Biochemist: The target is a DUF4254 domain-containing protein from Nocardia: MTTGQLPAKHQVLQACRGDHPEDNPLLRCAHELTTLHERRISADRRSADEIDALRASLVRDIDRWITVQLPPAHGAAHVHTETVGAVIDRLAQFTANAYAALASASEWDLWDAWQRLAELAVGYDDLAAEVCAGVRRLPGAS

The starting binder is an antibody Fv, numbered sequentially along each chain: VH: QITLKESGPTLVKPTQTLTLTCTFSGFSDDNSEGVDSWIRQPPGKALEWLALILGNDSKSNNPSLKSRLTVTKDTSKNQVVLTMTNMDPVDTATYYCARRKLFRPPRYWGQGTLVTVSS VL: DIQMTQSPSSLSTSVGDRVTITCRASQGFIIFMAWYQQKPGKAPKLLIYEDVTLESGVASRFSGSGSGTDFTFTISSLQPEDVATYFCQQLDLFLLTFGQGTKLEIK

Co-folded model of the target and the binder:
């Protein structure tokens, strides 16, 4: 409860790829979000709307679970602009995009997709550490 | 189980072109995202990545050696070929081929072949 | 252009001792660190990937930790069979950047 309660970036990325997911609600949702993003790439508008509703539900599930896990933020803590669930959803999206780019003939498309995924993953680790330490507050802290 | 074996000359004179072939055998469940790589190690020194080729034939070379390297793949022969031009004594090294999954480090390595560049 | 600085370059210690080897990247951006063991005349053997994950069949005395630019490899209790050179390796999708190695010996 006091430290290290959120998964690290390597666990989240492993979960997104379906590699040995742990019995952790955040990691299960990360895997499901990645699967939804893979389906969304070629979905028509109606299917995309249904997928987006499922993604929103998963994001809320992540954020609800995190609220139970986290210590109270310090009074001077900086408020972060996105929830952890939203960041996990973007990690899942960027993972799906990186795998889709693998089918592309363009080295630059794959490199670009990887760069975006890598930068977000490092940012997630920084966010998770600060939120767990109470020096950063999430939007809507509910 | 995948095995890899490097083949080619063990002695090359300065300015000559080196051609090495990596032959794969014994495939298993790791084939879906295979990335074939060439890596070298000068005696007593660090490993240095040279080049890779993806399953879709996309290629990338180490920028410091880019103009000297060509990598090609022949899936019908289960072979990847590295060509390195204008060899110099500083290129003396053990040359490895290796296979990895995307997002993973090289897991399967050949035994390596020592290439000596000298007059 | 990312360079990996591994330290120490060599280490001599006793069976049963805790061994710590560090790698530092020249830039503040490393996605995943891997650690290899290499014995003379042999290809590298992967021990740890994705910062902390043990490869199948690797003894639990080996571990990895760290984040950002600073990563640590640890042998909790050195065994005679652990005499080897150890390398860190930064994994970026296409780019593999290796540390210069740490030669580990027993006193």
């Amino acid at each position: 409860m006091t430290t290290g309660q959120l998964p690290a970036k390597h666990q989240v990325l492993q979960a997104c790829r379906g590699d040995h997911p742990e019995d952790n609600p955040l990691l299960r949702c990360a895997h499901e979000l990645t699967t939804l993003h893979e389906r969304r790439i070629s979905a028509d508008r109606r299917s995309a709307d249904e997928i987006d509703a499922l993604r929103a539900s998963l994001v809320r599930d992540i954020d609800r679970w995190i609220t139970v896990q986290l210590p109270p933020a310090h009074g001077a803590a900086h408020v972060h602009t996105e929830t952890v669930g939203a960041v996990i959803d973007r990690l899942a999206q960027f993972t799906a995009n990186a795998y889709a780019a693998l089918a592309s003939a363009s080295e630059w498309d794959l490199w670009d997709a990887w760069q975006r995924l890598a930068e977000l993953a490092v940012g997630y680790d920084d966010l998770a550490a600060e939120v767990c330490a109470g020096v950063r507050r999430l939007p809507g802290a509910s | 189980q995948i095995t890899l074996k490097e083949s080619g000359p063990t002695l090359v004179k300065p300015t000559q072109t080196l051609t090495l072939t990596c032959t794969f055998s014994g495939f298993s469940d790791d084939n879906s995202e295979g990335v074939d790589s060439w890596i070298r190690q000068p005696p007593g020194k660090a490993l240095e990545w040279l080049a890779l080729i993806l399953g879709n034939d996309s290629k990338s070379n180490n920028p410091s050696l880019k103009s000297r390297l060509t990598v090609t793949k022949d899936t019908s022969k289960n072979q990847v070929v590295l060509t390195m031009t204008n060899m110099d004594p500083v290129d003396t090294a053990t040359y490895y081929c290796a296979r990895r999954k995307l997002f993973r480090p090289p897991r399967y390595w050949g035994q390596g072949t020592l290439v000596t560049v000298s007059s | 252009d990312i360079q990996m600085t591994q330290s120490p370059s060599s280490l001599s210690t006793s069976v049963g001792d805790r061994v710590t080897i560090t790698c530092r990247a020249s830039q503040g951006f490393i996605i995943f660190m891997a650690w290899y063991q290499q014995k003379p005349g042999k290809a590298p053997k992967l021990l740890i990937y994705e910062d902390v994950t043990l490869e199948s069949g690797v003894a639990s005395r080996f571990s990895g930790s760290g984040s950002g630019t600073d990563f640590t490899f640890t042998i909790s209790s050195l065994q005679p069979e652990d005499v080897a050179t150890y390398f860190c390796q930064q994994l970026d999708l296409f780019l593999l950047t290796f540390g210069q190695g740490t030669k580990l010996e027993i006193k």

What does the site look like?

Structural biologist: Every structure and outcome here is computed, and none is measured. The site is mostly helical. One part is polar, with target K9, H10, Q14 and R17 facing light CDR-L1 and CDR-L2. Beside it, target Y99, L102, L110, W111 and W114 form a hydrophobic surface, met mainly by the two CDR3 loops.

Biochemist: Are light I31->A and light E50->K together likely to make the binder stickier?

Structural biologist: No, it is predicted to be far less sticky, so the start remains the baseline. Light I31 lies against target W114 and A118, while light E50 hydrogen-bonds to target Q14 and forms a salt bridge with R17. The variant has no reliable placement. Alanine probably loses packing and lysine may repel the arginine, but this step cannot separate them.

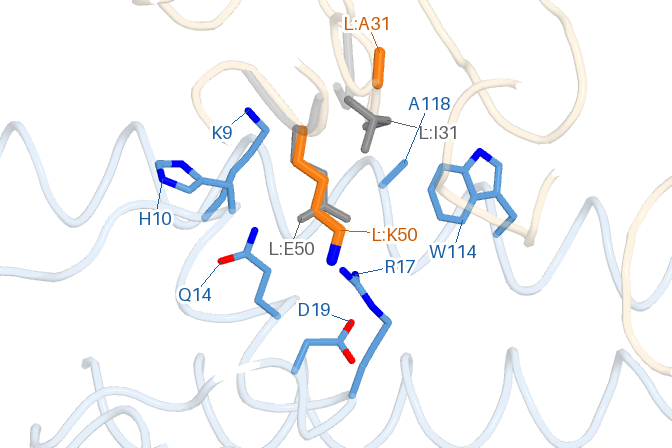
Light I31->A and E50->K laid onto the earlier pose, with old side chains gray, new ones orange, and target residues including K9, Q14, R17 and W114 blue. Here and below, any dashes link polar atoms that lie close in one sampled model; the text goes by what most predictions agree on, which may be fewer bonds.

Biochemist: Is binding gained or reduced with heavy N56->V?

Structural biologist: Reduced, in the prediction. Heavy N56 in CDR-H2 hydrogen-bonds to the backbone of target L102. A valine side chain cannot do that, which may explain the loss, though the variant's pose is too uncertain to tell.

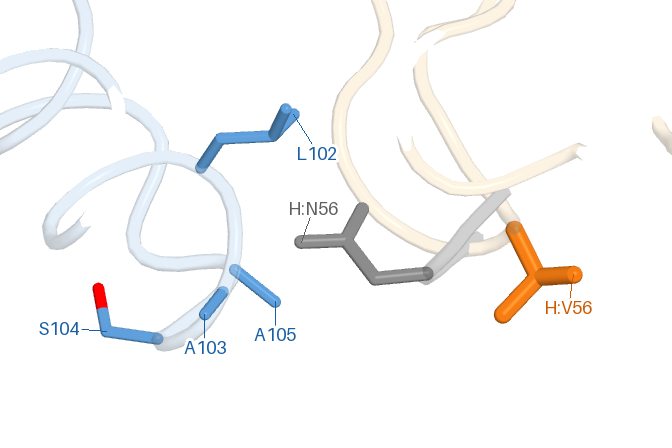
Heavy N56->V with target L102, A103, S104 and A105.

Biochemist: Can you tell me whether light F32->W with light D92->L improves or worsens binding?

Structural biologist: The pair worsens predicted binding. Light F32 rests against target H10 and L13, and light D92 hydrogen-bonds to target W114. No trustworthy pose emerges afterward. Tryptophan may be too bulky, and leucine cannot accept that hydrogen bond, so either could be responsible.

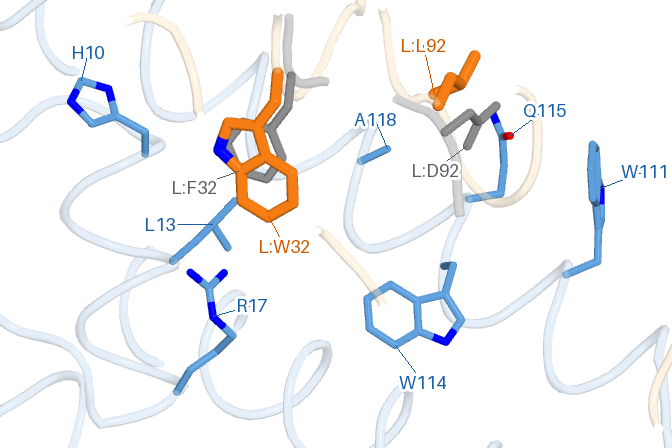
Light F32->W and D92->L with target residues including H10, L13 and W114.

Biochemist: Is light I30->V likely to make it stickier?

Structural biologist: No, predicted binding is about unchanged, and the baseline stays. Both side chains only graze target K9 and V122 from CDR-L1, so a methyl group probably matters little here. Nearby, light L93 trades target L110 for Q115.

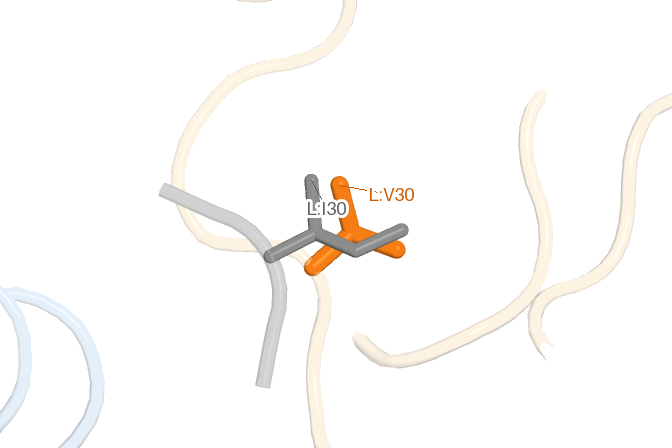
Light I30->V, with no target residue close enough to draw.

Biochemist: Do we gain or lose binding with heavy L102->F?

Structural biologist: A gain is predicted, and this becomes the baseline. The leucine in CDR-H3 packs only against the target's own L102, whereas phenylalanine also reaches target L110 and W114. The larger ring seems to cover the hydrophobic surface better. Heavy F103 also picks up target R17, although heavy S60 loses its hydrogen bond to target E107 and light F94 leaves target L110.

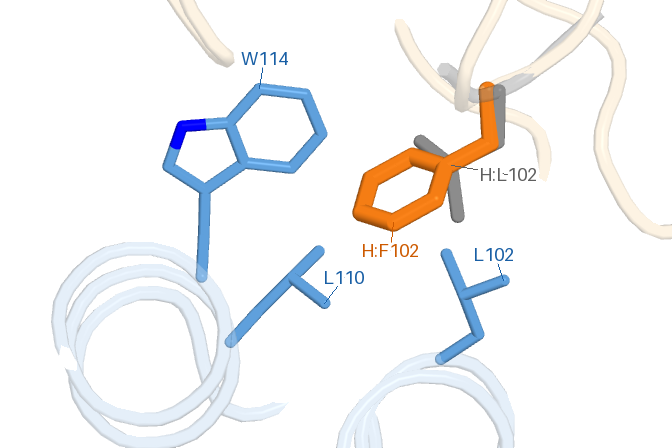
Heavy L102->F with target L102, L110 and W114.

Biochemist: Does light F29->I improve or worsen binding?

Structural biologist: Neither; it looks neutral in the model and is not kept. Light F29 in CDR-L1 lies across target A118, E119 and V122, which isoleucine merely brushes. The ring's packing apparently contributes little overall.

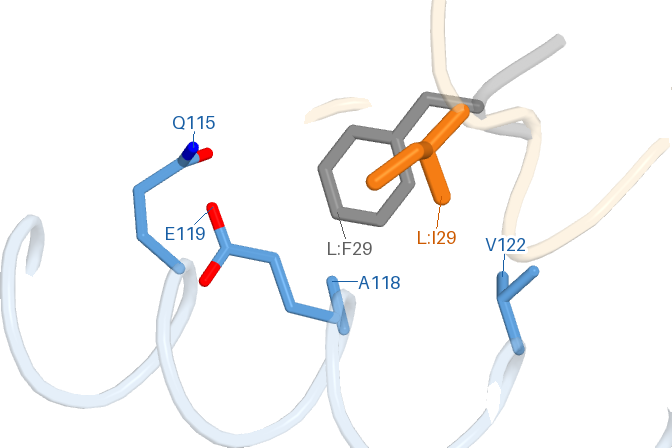
Light F29->I with target Q115, A118, E119 and V122.

Biochemist: Would heavy S58->L with light F29->L make the binder stickier?

Structural biologist: Yes, it is expected to be stickier, and both enter the baseline. Heavy S58 by now only skims target A105 and E107, while leucine settles against E107, presumably along its carbon stem. Light L29 keeps target E119 and V122 but gives up A118, and light F94 regains target L110. Neither substitution appears alone, so the credit belongs to the pair.

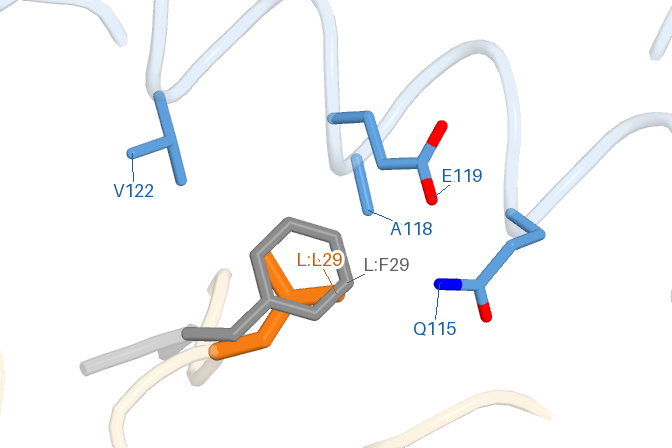
Light F29->L with target Q115, A118, E119 and V122.

Biochemist: Is binding gained or reduced with heavy S32->N?

Structural biologist: Neither; computed binding is about the same, so serine stays. It has no lasting target contact from CDR-H1, and asparagine only just reaches target L102, probably too lightly to matter.

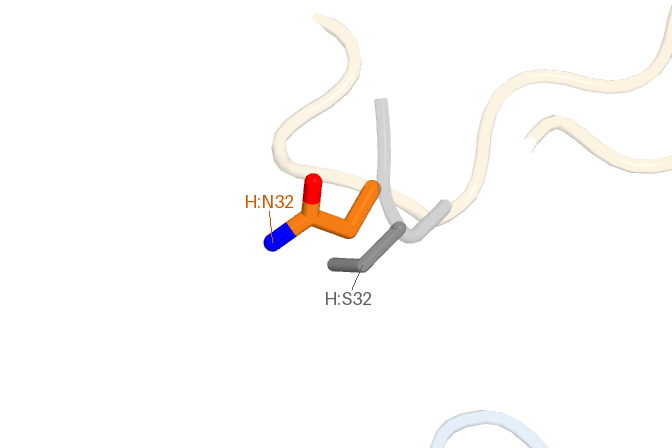
Heavy S32->N, with no target residue near enough to show.

Biochemist: Can you tell me whether light L93->V helps or hurts?

Structural biologist: It improves predicted binding and joins the baseline. Leucine in CDR-L3 contacts target L110, W111 and W114, while valine keeps just the tryptophans. Heavy F102 recovers contact with target W114, light I31 shifts from target L13 to K9, and light F32 leaves target H10. My inference is that a shorter side chain lets neighboring residues settle around target W114.

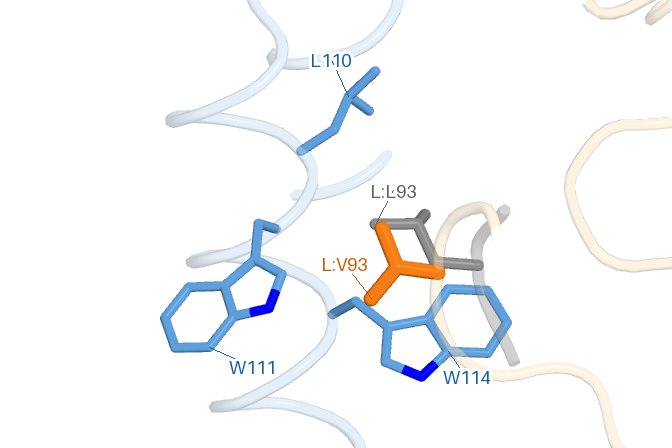
Light L93->V with target L110, W111 and W114.

Biochemist: Is heavy F103->L likely to make it stickier?

Structural biologist: No, the prediction is far less sticky. From CDR-H3, the phenylalanine spans target R17, A98, Y99, W114 and L117, linking both parts of the site. Leucine retains only target Y99 and W114. Light F32 and L91 also lose target W114, and new CDR-L1 contacts with target K9, H10 and L13 do not compensate. The broad ring seems to fill a space that leucine cannot.

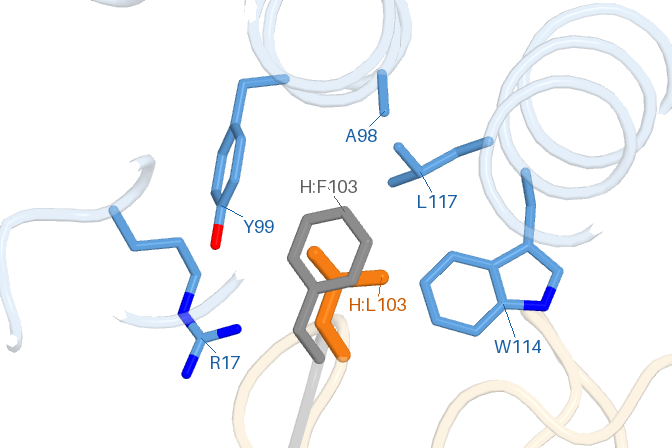
Heavy F103->L with target R17, A98, Y99, W114 and L117.

Biochemist: Does heavy R107->D bring a gain or a reduction?

Structural biologist: A reduction in modelled binding. Neither residue steadily touches the target, so direct contacts do not explain it. Reversing a charge in CDR-H3 may act indirectly: light F32 moves from target W114 to H10, and light I31 swaps packing against target K9 for a backbone hydrogen bond.

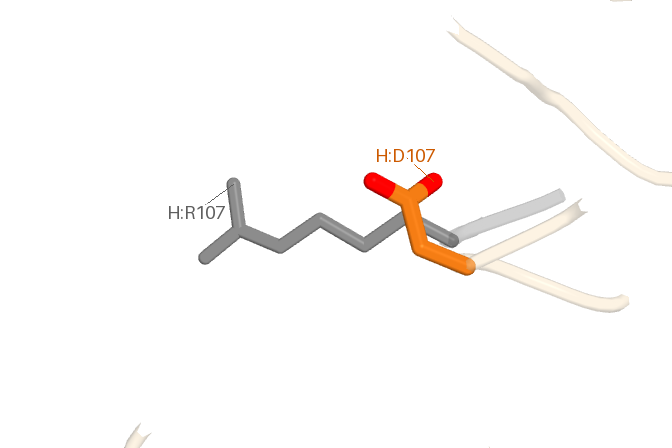
Heavy R107->D, with no target residue within drawing range.

Biochemist: Do heavy F103->L and light V93->F together improve or worsen binding?

Structural biologist: They are predicted to worsen it greatly. Heavy L103 holds only target W114, while light F93 adds target L110 to the tryptophans. Heavy F102 gains target Y99, but light F32 loses target W114 and light E50 stops packing against target Q14. The heavy substitution is already very costly alone, so we learn only that a ring at light 93 does not rescue it.

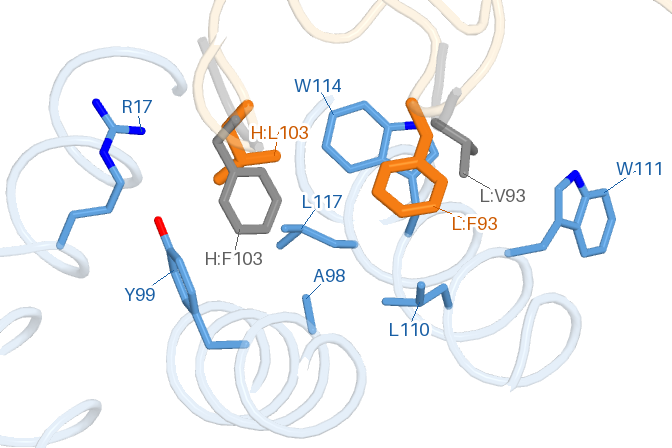
Heavy F103->L and light V93->F with target residues including R17, Y99, L110, W111 and W114.

Biochemist: Should heavy P106->I make the binder stickier?

Structural biologist: No, it is expected to be less sticky. Neither side chain has a persistent target contact, so the cause is unclear. Proline may help hold CDR-H3 in shape. Without it, light F32 loses target W114, and light I31 again exchanges packing for a hydrogen bond at target K9.

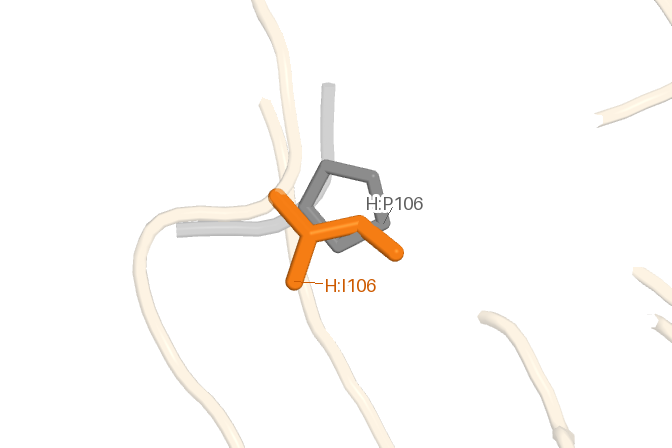
Heavy P106->I, with no target residue close enough to appear.

Biochemist: Is binding gained or reduced with light V93->I?

Structural biologist: Predicted binding is reduced, so valine stays. Isoleucine keeps target W111 and W114 and adds L110, but heavy F102 loses target W114, heavy F103 loses target R17, and light I31 loses target K9. Isoleucine branches like valine, which suggests that small size is what suits this position.

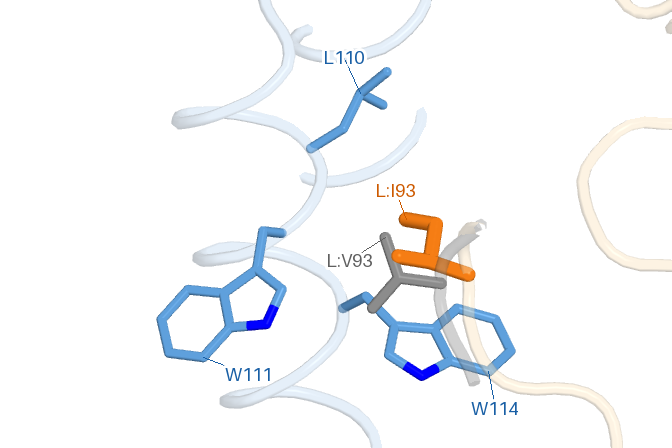
Light V93->I with target L110, W111 and W114.

Biochemist: Can you tell me whether light E50->S improves or worsens binding?

Structural biologist: It sharply worsens predicted binding. The glutamate in CDR-L2 packs against and hydrogen-bonds to target Q14, and pairs with target R17. The variant cannot be placed with confidence, but serine is uncharged and probably too short to replace those interactions. That fits the earlier loss with lysine, and here the position changes alone.

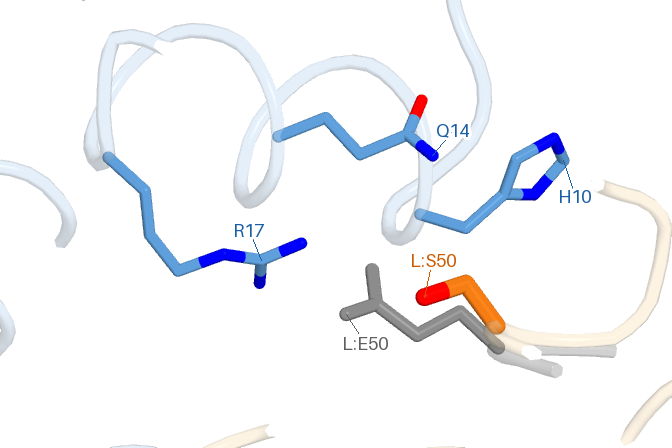
Light E50->S with target H10, Q14 and R17.

Biochemist: Which design comes out best overall?

Structural biologist: The one carrying heavy S58->L, heavy L102->F, light F29->L and light L93->V. It is predicted to bind far better than the start, with moderate confidence in its interface. Its sequence is: VH: QITLKESGPTLVKPTQTLTLTCTFSGFSDDNSEGVDSWIRQPPGKALEWLALILGNDLKSNNPSLKSRLTVTKDTSKNQVVLTMTNMDPVDTATYYCARRKFFRPPRYWGQGTLVTVSS VL: DIQMTQSPSSLSTSVGDRVTITCRASQGLIIFMAWYQQKPGKAPKLLIYEDVTLESGVASRFSGSGSGTDFTFTISSLQPEDVATYFCQQLDVFLLTFGQGTKLEIK

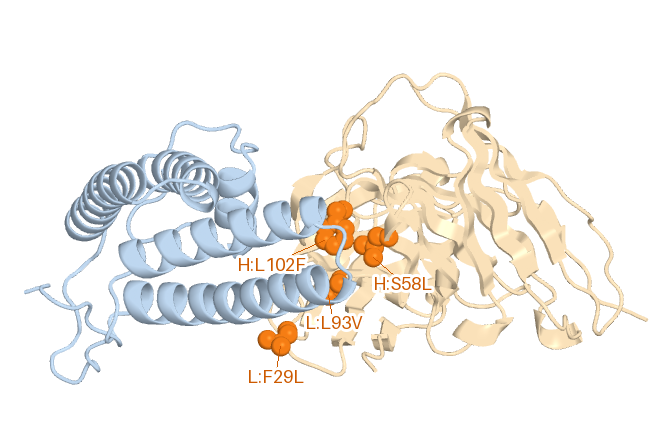
The whole final complex, with the target pale blue, the binder pale orange and side chains that differ from the start as orange spheres.

Biochemist: What does this target want from a binder?

Structural biologist: The predictions favor phenylalanines at heavy 102 and 103 on the hydrophobic surface around target W114, with a compact valine at light 93 against target W111 and W114. On the polar side, they favor glutamate at light 50 facing target Q14 and R17. Salt bridges from light D51 to target K9 and heavy R104 to target D19 persist, though no step tests them. Leucines at heavy 58 and light 29 are favored as a pair, while light 29, light 30 and heavy 32 tolerate some change.

The predictions argue against shrinking heavy F103, enlarging light V93, removing the charge at light 50, putting valine at heavy 56, or combining light W32 with light L92. They also favor keeping heavy P106 and R107, which may support CDR-H3 without steadily touching the target.